# A nanobody against YhbY, substitution by substitution

The target was YhbY, a small RNA-binding protein involved in ribosome assembly, from a gammaproteobacterium. Its site combined a helical stretch, running from Glu57 to Arg69, with a loop spanning Gly25 to Thr30. The helical part offered acids, glutamines and a few hydrophobic side chains. Nothing was measured at the bench: all structures and outcomes here came from structure prediction.

Target sequence: MTLNNPQKKFLRARGHKLNPVVWIGQQGLTDNVLAEIEQALSHHELVKVKIRVGDRELRDQIVAQVAERLAAETVQQTGNMAIYWRRNPEQPKITLP

Starting nanobody: QVQLVESGGGSVQAGGSLRLSCAASGYTIRDNIIAWFRQAPGKGDERVAVIYTLVSTANYADSVKGRFTISQDNAKNTVYLQMNSLKPEDTALYYCASRSVFDGSKDYTNWGQGTQVTVSS

Predicted complex (target, then binder):
């Protein structure tokens, strides 16, 4: 599902107030980290993740890899934070404009 | 089994160009970080270029900035190093290596055997 610009703006405003559900650290995208993000996306549809790997280019690759692996959209990336969105069609949580 | 195979090396006069290829098998380059290294006689290894394949971002050593370009072709599972304005000091064994975002190590875990580049005056 492709978000339009108003929808991205709406989700960014909402996501700004979130606390990270998980940290991705020096051990990278472990199975446990991926499982935690997957569960949070299924439950909340909009989640924030913190990435602290010390290398900007590696961080950017990890951020993209999460989105691709979990079929989620990266709504925003600011510094060490990324906000992901994925619709749960069985139990929708967030109404998009 | 995973494997990286380099090709495209050879001899060229200063100012010339070469394109190196790094073909991967046993895994997809898209899920990996791919770099070109070189080892010149009497010198240590130098990482000359790296590509973060999923985001298509590249970095270069200062010694090659503006002359070398790293790129990818996901359909061919291959990374390229375009080397322009070659100088005699670019003479080296060039080899590619890969590492994964799923492994926290900063070490490159898969290495090719290399292709020789010789630049004559």
């Amino acid at each position: 599902m492709t978000l339009n610009n108003p929808q991205k703006k709406f989700l960014r405003a909402r996501g700004h107030k979130l606390n990270p559900v998980v940290w991705i650290g020096q051990q990278g995208l472990t199975d446990n980290v991926l499982a935690e993000i997957e569960q949070a996306l299924s439950h909340h549809e909009l989640v924030k993740v913190k990435i602290r790997v010390g290398d900007r280019e590696l961080r950017d690759q990890i951020v993209a890899q999460v989105a691709e692996r979990l079929a989620a959209e990266t709504v925003q990336q600011t510094g060490n934070m990324a906000i992901y969105w994925r619709r749960n069609p069985e139990q929708p949580k967030i109404t998009l404009p | 089994q995973v494997q990286l195979v380099e090709s495209g090396g050879g001899s060229v006069q200063a100012g010339g160009s070469l394109r190196l290829s790094c073909a991967a098998s046993g895994y997809t380059i898209r899920d990996n970080i791919i770099a070109w290294f070189r080892q010149a006689p009497g010198k240590g290894d130098e990482r000359v270029a790296v590509i973060y394949t999923l985001v298509s971002t590249a970095n270069y050593a200062d010694s090659v900035k503006g002359r070398f370009t790293i790129s990818q072709d996901n359909a061919k599972n291959t990374v390229y190093l375009q080397m322009n304005s070659l100088k005699p000091e670019d003479t080296a064994l060039y080899y590619c290596a890969s590492r994964s975002v799923f492994d926290g190590s900063k070490d490159y875990t898969n290495w090719g055997q290399g292709t020789q580049v010789t630049v004559s005056s």

Residues are numbered sequentially along each chain, without an antibody numbering scheme. In the starting model, the binder's CDR1 lay near target Gln65 and Glu68, CDR2 covered the helix around target Gln61, and CDR3 reached between the helix and target Leu29. Each round altered the binder and was judged against the baseline, the best design up to that point.

## Round 1: Arg30Tyr + Phe102Asp

Compared with the baseline, Arg30Tyr + Phe102Asp produced looser predicted binding. Arg30 in CDR1 had formed a salt bridge with target Glu68, while Phe102 in CDR3 had rested against target Leu29, Gln65 and Arg69. The variant could not be placed reliably on the target. Tyrosine lacks the positive charge, and aspartate is a poor partner for a leucine, so either substitution could have been responsible.

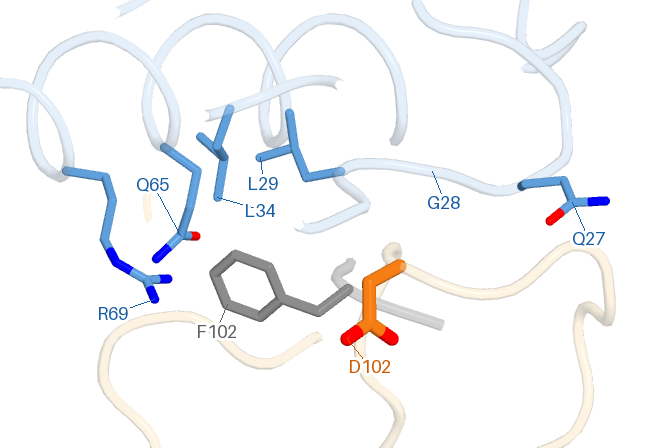
Phe102Asp overlaid on the baseline pose near target Leu29, Leu34, Gln65 and Arg69, with the old side chain gray, the new one orange and target residues blue. Dashes in these pictures mark polar contacts in a single prediction; the text counts only contacts that most of the models share.

## Round 2: Ser105His

When Ser105His was applied, contact with the target was expected to weaken. Ser105 in CDR3 had made no consistent contact with YhbY, yet the histidine variant had no trustworthy bound pose. The contacts did not explain this result.

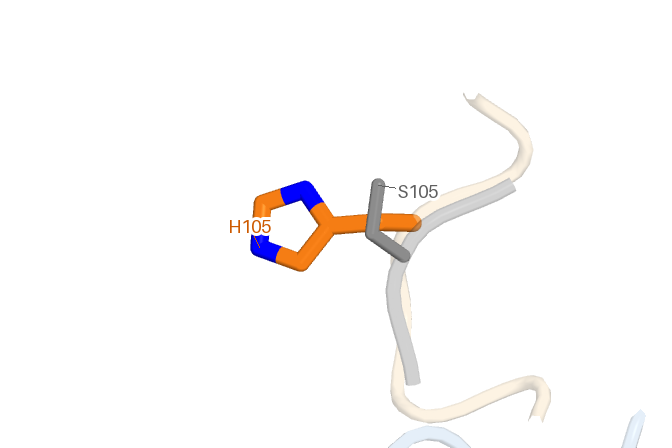
Ser105His overlaid on the baseline pose, with no target residue near enough to be drawn.

## Round 3: Arg30Lys

The modelled interface after Arg30Lys was plausibly less stable. Lysine kept the positive charge that had paired with target Glu68, but the binding geometry became uncertain. Charge alone was apparently not enough. Arginine reaches farther, and its flat guanidinium group can engage both oxygens of a carboxylate, which may have mattered here.

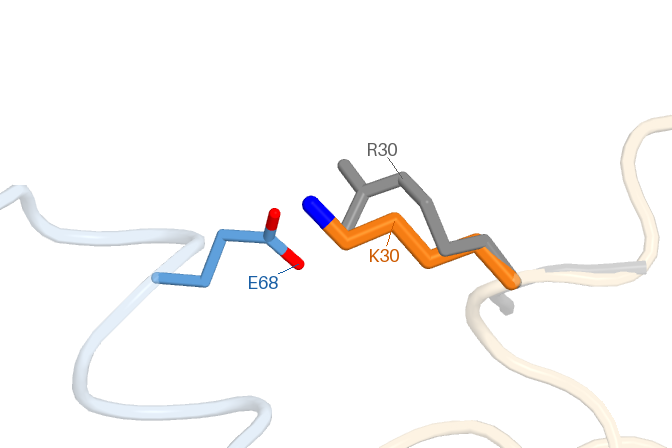
Arg30Lys overlaid on the baseline pose beside target Glu68.

## Round 4: Tyr52Gly + Asp103Ile

Tyr52Gly + Asp103Ile gave looser predicted binding than the baseline. Tyr52 in CDR2 had lain across target Glu57, Leu58 and Gln61, whereas Asp103 in CDR3 had only grazed target Gln27. No dependable pose emerged. Deleting a whole aromatic ring from the helix surface seemed the likelier cause, although the substitutions were not separated.

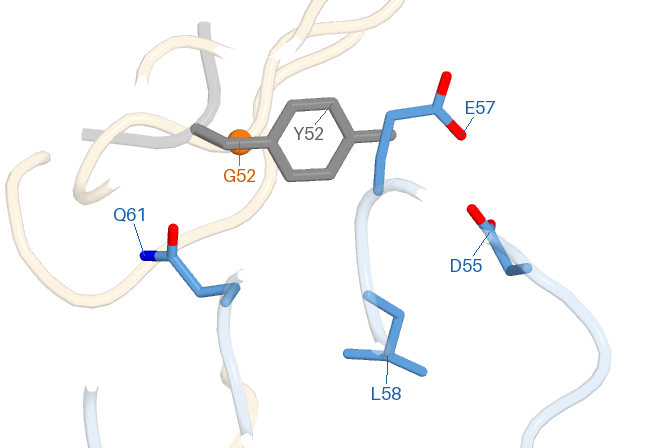
Tyr52Gly with target Asp55, Glu57, Leu58 and Gln61.

## Round 5: Asn32Arg

With Asn32Arg in place, the hold on the target was predicted to weaken. Asn32 in CDR1 had been only marginally in contact with target Gln61, and the arginine variant could not be positioned with confidence. A long, charged side chain may have disturbed the binder's own loops, but the contacts offered no clear reason.

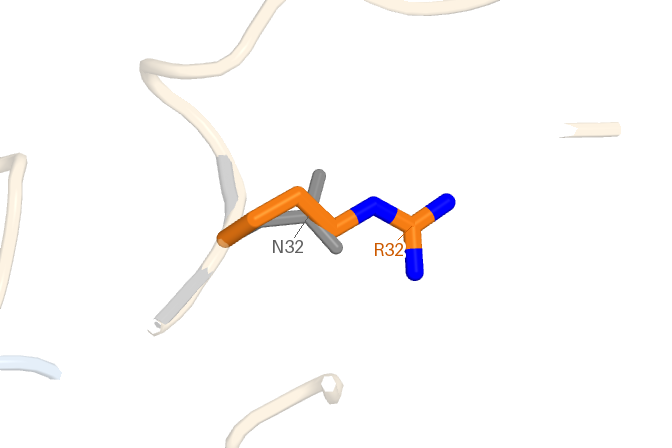
Asn32Arg overlaid on the baseline pose, with no target residue within drawing range.

## Round 6: Arg30Phe + Thr53Val

After Arg30Phe + Thr53Val, the computed interface was plausibly less stable. Phenylalanine could not reproduce the salt bridge from Arg30 to target Glu68. Valine kept the shape of Thr53, a CDR2 residue that brushed target Gln61, but removed its hydroxyl. The pose was again unresolved. The loss fitted a preference for arginine at position 30, though the valine may have contributed.

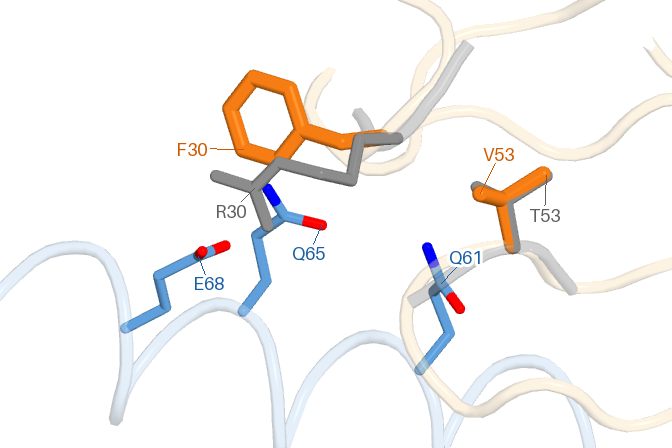
Arg30Phe + Thr53Val overlaid on the baseline pose near target Gln61, Gln65 and Glu68.

## Round 7: Thr53Val + Asn59Arg

Relative to the baseline, Thr53Val + Asn59Arg loosened predicted binding. Asn59 in CDR2 had hydrogen-bonded to target Glu57. Arginine might in principle have paired with that acid, but no reliable complex was obtained. It may have been too long or too close to target Arg56, or the fault may have lain with the hydroxyl lost at binder position 53. The starting design remained the baseline.

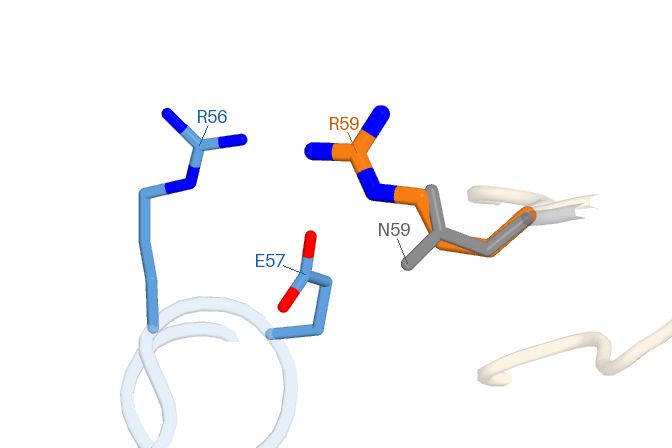
Asn59Arg overlaid on the baseline pose beside target Arg56 and Glu57.

## Round 8: Gly104Leu + Ser105His

When Gly104Leu + Ser105His was applied, contact with the target was expected to strengthen. Gly104 in CDR3 had merely skimmed target Gln26, Gln27 and Gly28. Leu104 packed against target Gln27, Gly28, Val53 and Leu58, and its backbone hydrogen-bonded to that of Gln27. His105 lightly touched target Gln26 and Gln27. Elsewhere, binder Arg30 gained a backbone hydrogen bond with target Gln65 and binder Val55 met target Asp60, while binder Asn59 lost its bond to target Glu57.

Leucine plausibly filled a partly hydrophobic space that glycine had left empty. Since Ser105His had lost on its own, the gain seemed to need Leu104, although the leucine was never tried alone. Both substitutions entered the baseline.

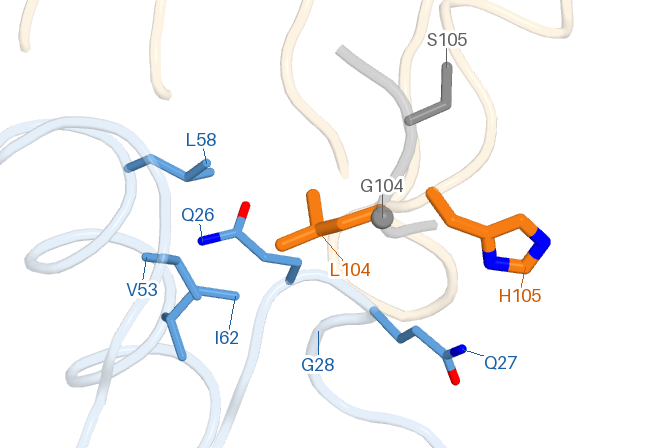
Gly104Leu + Ser105His with target Gln26, Gln27, Gly28, Val53, Leu58 and Ile62.

## Round 9: Thr53Ser

The modelled interface after Thr53Ser was plausibly much less stable. Thr53 had made only slight contact with target Gln61, yet removing its methyl group left no credible pose. So light a contact could hardly explain the effect. Taken with the losses involving valine, it suggested that threonine's branched shape and hydroxyl might both help to organize CDR2.

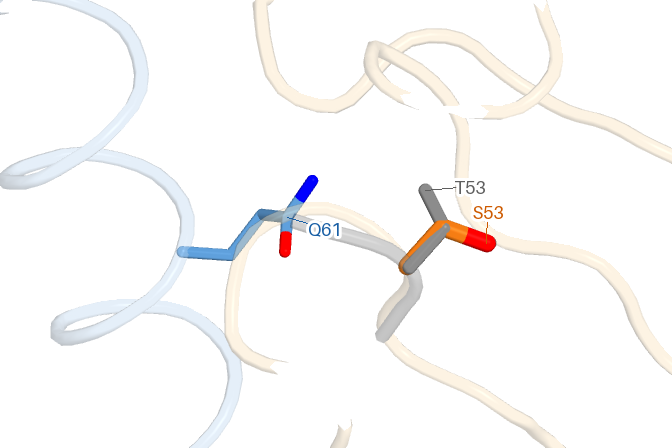
Thr53Ser overlaid on the baseline pose beside target Gln61.

## Round 10: Asp31Gly + Val101Pro

Asp31Gly + Val101Pro produced far looser predicted binding than the baseline. Binder Asp31 in CDR1 had hydrogen-bonded to target Gln65 and formed a salt bridge with target Arg69, despite sitting near the like charge of target Glu68. Val101 in CDR3 had packed against target Ile62 and Gln65 and shared a main-chain hydrogen bond with target Leu29.

The variant had no well-defined pose. Glycine removed the carboxylate, while proline lacks an amide hydrogen and restricts the backbone, so it could have upset the pairing with Leu29. Their separate effects were unknown.

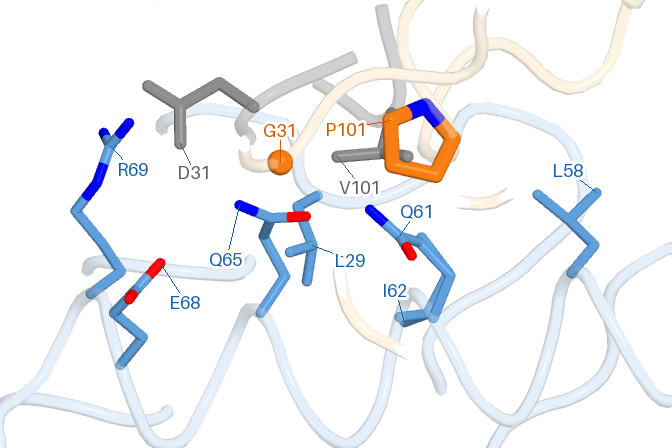
Asp31Gly + Val101Pro overlaid on the baseline pose near target Leu29, Ile62, Gln65, Glu68 and Arg69.

## Round 11: Thr57Lys + Thr109Asp

With Thr57Lys + Thr109Asp, the hold on the target was predicted to strengthen. Binder Thr57 in CDR2 had scarcely reached target Glu57. Lys57 lay along that glutamate and formed a salt bridge with target Asp60, as suits a long, positive side chain over an acidic patch. Position 109 in CDR3 made no lasting target contact before or after, and binder Leu104 lost its packing with target Val53. The lysine was the more obvious explanation, but it was not isolated. Both substitutions were carried forward.

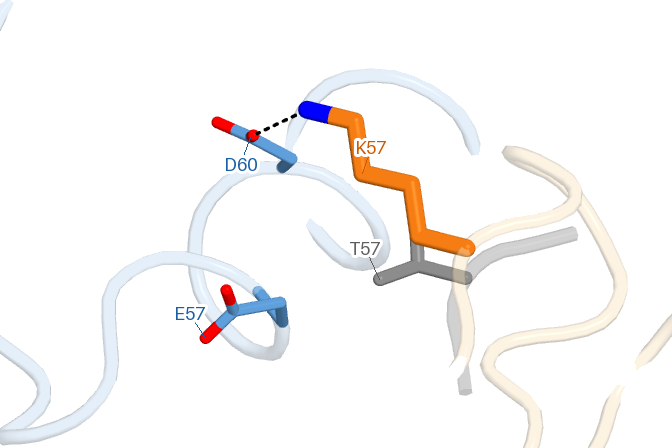
Thr57Lys with target Glu57 and Asp60.

## Round 12: Val101Phe + Leu104His

After Val101Phe + Leu104His, the computed interface was plausibly far less stable. Val101 had sat against target Ile62 and Gln65, and Leu104 against target Leu58 and the loop from Gln26 to Gly28. Each had also bonded to that target loop or its continuation, backbone to backbone. The variant could not be placed with any assurance. Phenylalanine may have been too bulky for the valine's niche, histidine too polar for the leucine's, or both.

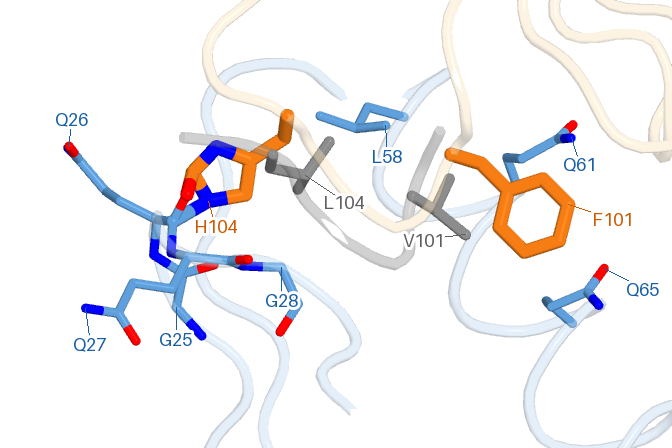
Val101Phe + Leu104His with target Gln26, Gln27, Gly28, Leu58, Gln61 and Gln65.

## Round 13: Leu54Pro + Asn59Gly

Against the baseline, Leu54Pro + Asn59Gly gave much looser predicted binding. Leu54 in CDR2 had made a backbone hydrogen bond with target Gln61 and covered target Ala64 and Gln65. Asn59 was by then only just touching target Glu57. No convincing pose was found. Proline could have spoiled both the backbone bond and the packing, although added flexibility from glycine could not be excluded.

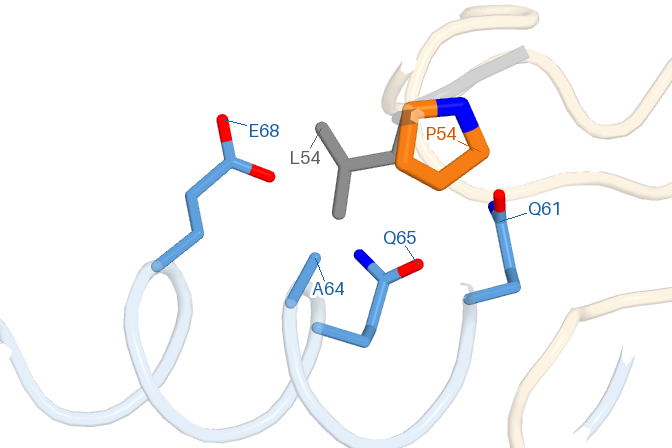
Leu54Pro overlaid on the baseline pose near target Gln61, Ala64, Gln65 and Glu68.

## Round 14: Asp103Thr

When Asp103Thr was applied, contact with the target was expected to strengthen greatly. Threonine grazed target Gln27 just as aspartate had, so its own contacts did not account for the gain. Elsewhere, binder Asn59 recovered its hydrogen bond to target Glu57 and binder Val101 gained packing with target Leu29, while binder Leu104 lost its backbone bond to target Gln27.

A small, neutral residue may have let CDR3 seat better. Isoleucine had also removed the charge in round 4, but the simultaneous loss of Tyr52 could have masked any benefit. Thr103 joined the baseline.

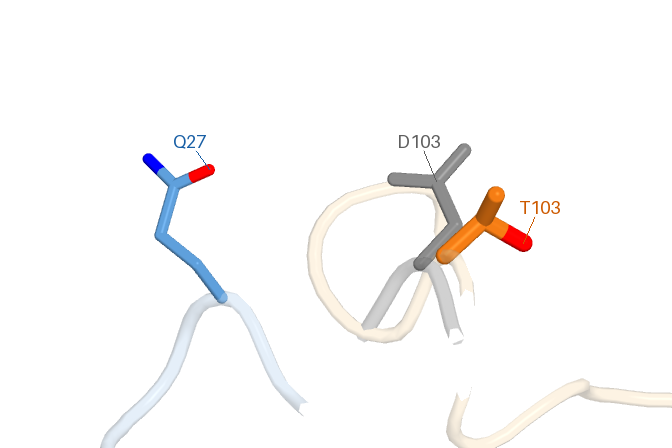
Asp103Thr beside target Gln27.

## Round 15: Tyr52Phe + Phe102Trp

The modelled interface after Tyr52Phe + Phe102Trp was plausibly much less stable. Phe52 kept the packing with target Glu57, Leu58 and Gln61, but lacked the hydrogen bond that Tyr52 had by then formed with target Asp55. Trp102 retained target Leu29 and Arg69 and picked up target Thr30, but gave up target Leu34 and Gln65. Binder His105 also lost its packing against target Gln27. The missing hydroxyl and a poorer fit of the larger ring were both reasonable suspects.

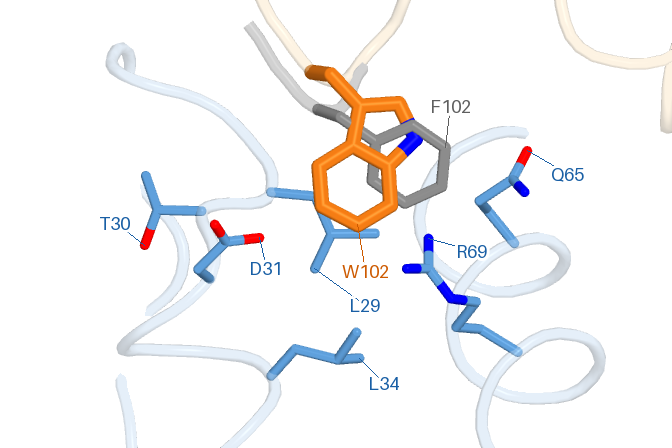
Phe102Trp with target Leu29, Thr30, Leu34, Gln65 and Arg69.

## Round 16: Lys57His

Lys57His, compared with the baseline, produced far looser predicted binding. Histidine still packed against target Glu57 and even hydrogen-bonded to it, but the salt bridge to target Asp60 disappeared. Binder Tyr52 and Asn59 lost their hydrogen bonds to target Asp55 and Glu57, respectively, and binder Val101 lost its packing with target Leu29. Histidine is shorter and mostly neutral, so lysine's reach and charge probably mattered. Lys57 was retained.

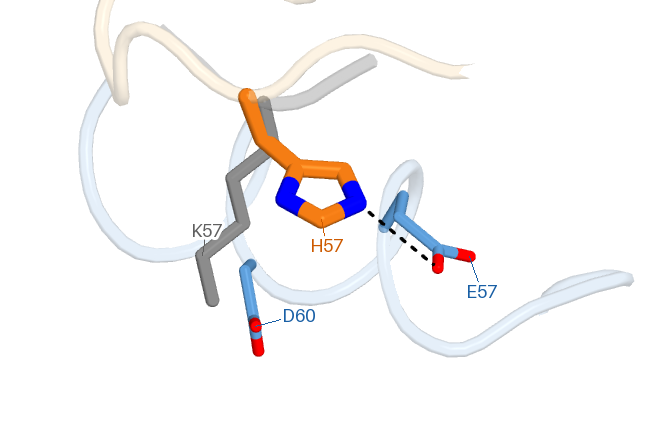
Lys57His with target Glu57 and Asp60.

## The final design

The best design was that of round 14, carrying Thr57Lys + Asp103Thr + Gly104Leu + Ser105His + Thr109Asp. Its predicted binding was far better than that of the starting nanobody, though confidence in the interface was only moderate.

Final sequence: QVQLVESGGGSVQAGGSLRLSCAASGYTIRDNIIAWFRQAPGKGDERVAVIYTLVSKANYADSVKGRFTISQDNAKNTVYLQMNSLKPEDTALYYCASRSVFTLHKDYDNWGQGTQVTVSS

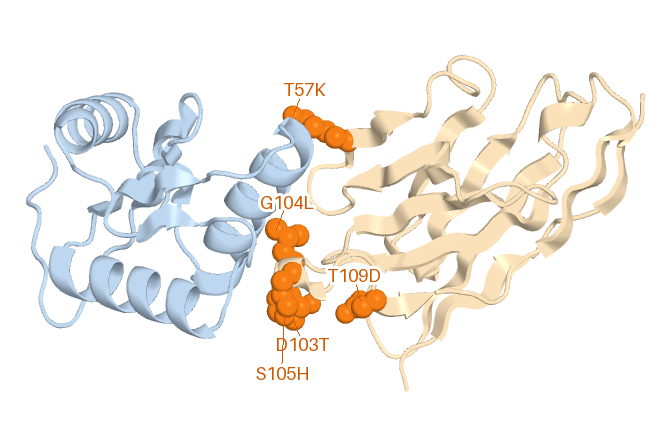
The whole final complex, with the target pale blue, the binder pale orange and the side chains that differ from the start as orange spheres.

## What this target wants from a binder

Along the helix, the predictions favored long, positive side chains opposite particular acids: binder Arg30 at target Glu68 and binder Lys57 at target Asp60. Between them, binder Asn32, Leu54 and Val55 made backbone hydrogen bonds with target Gln61. Binder Tyr52 supplied a ring over target Leu58 and a hydrogen bond to target Asp55, while binder Asn59 bonded to target Glu57.

Where the helix met the loop, the models favored hydrophobic CDR3 residues of the right size: Val101 at target Leu29 and Ile62, Phe102 at target Leu29 and Leu34, and Leu104 at target Gly28 and Leu58. They also preferred threonine at binder positions 53 and 103, despite little direct contact, and accepted His105 alongside Leu104.

The predictions argued against Arg30Lys, Asn32Arg, Thr53Ser and Lys57His, each tested alone. More tentatively, because these came in pairs, they discouraged proline at binder positions 54 and 101, larger rings at 101 and 102, polar replacements at 102 and 104, and trimming Tyr52.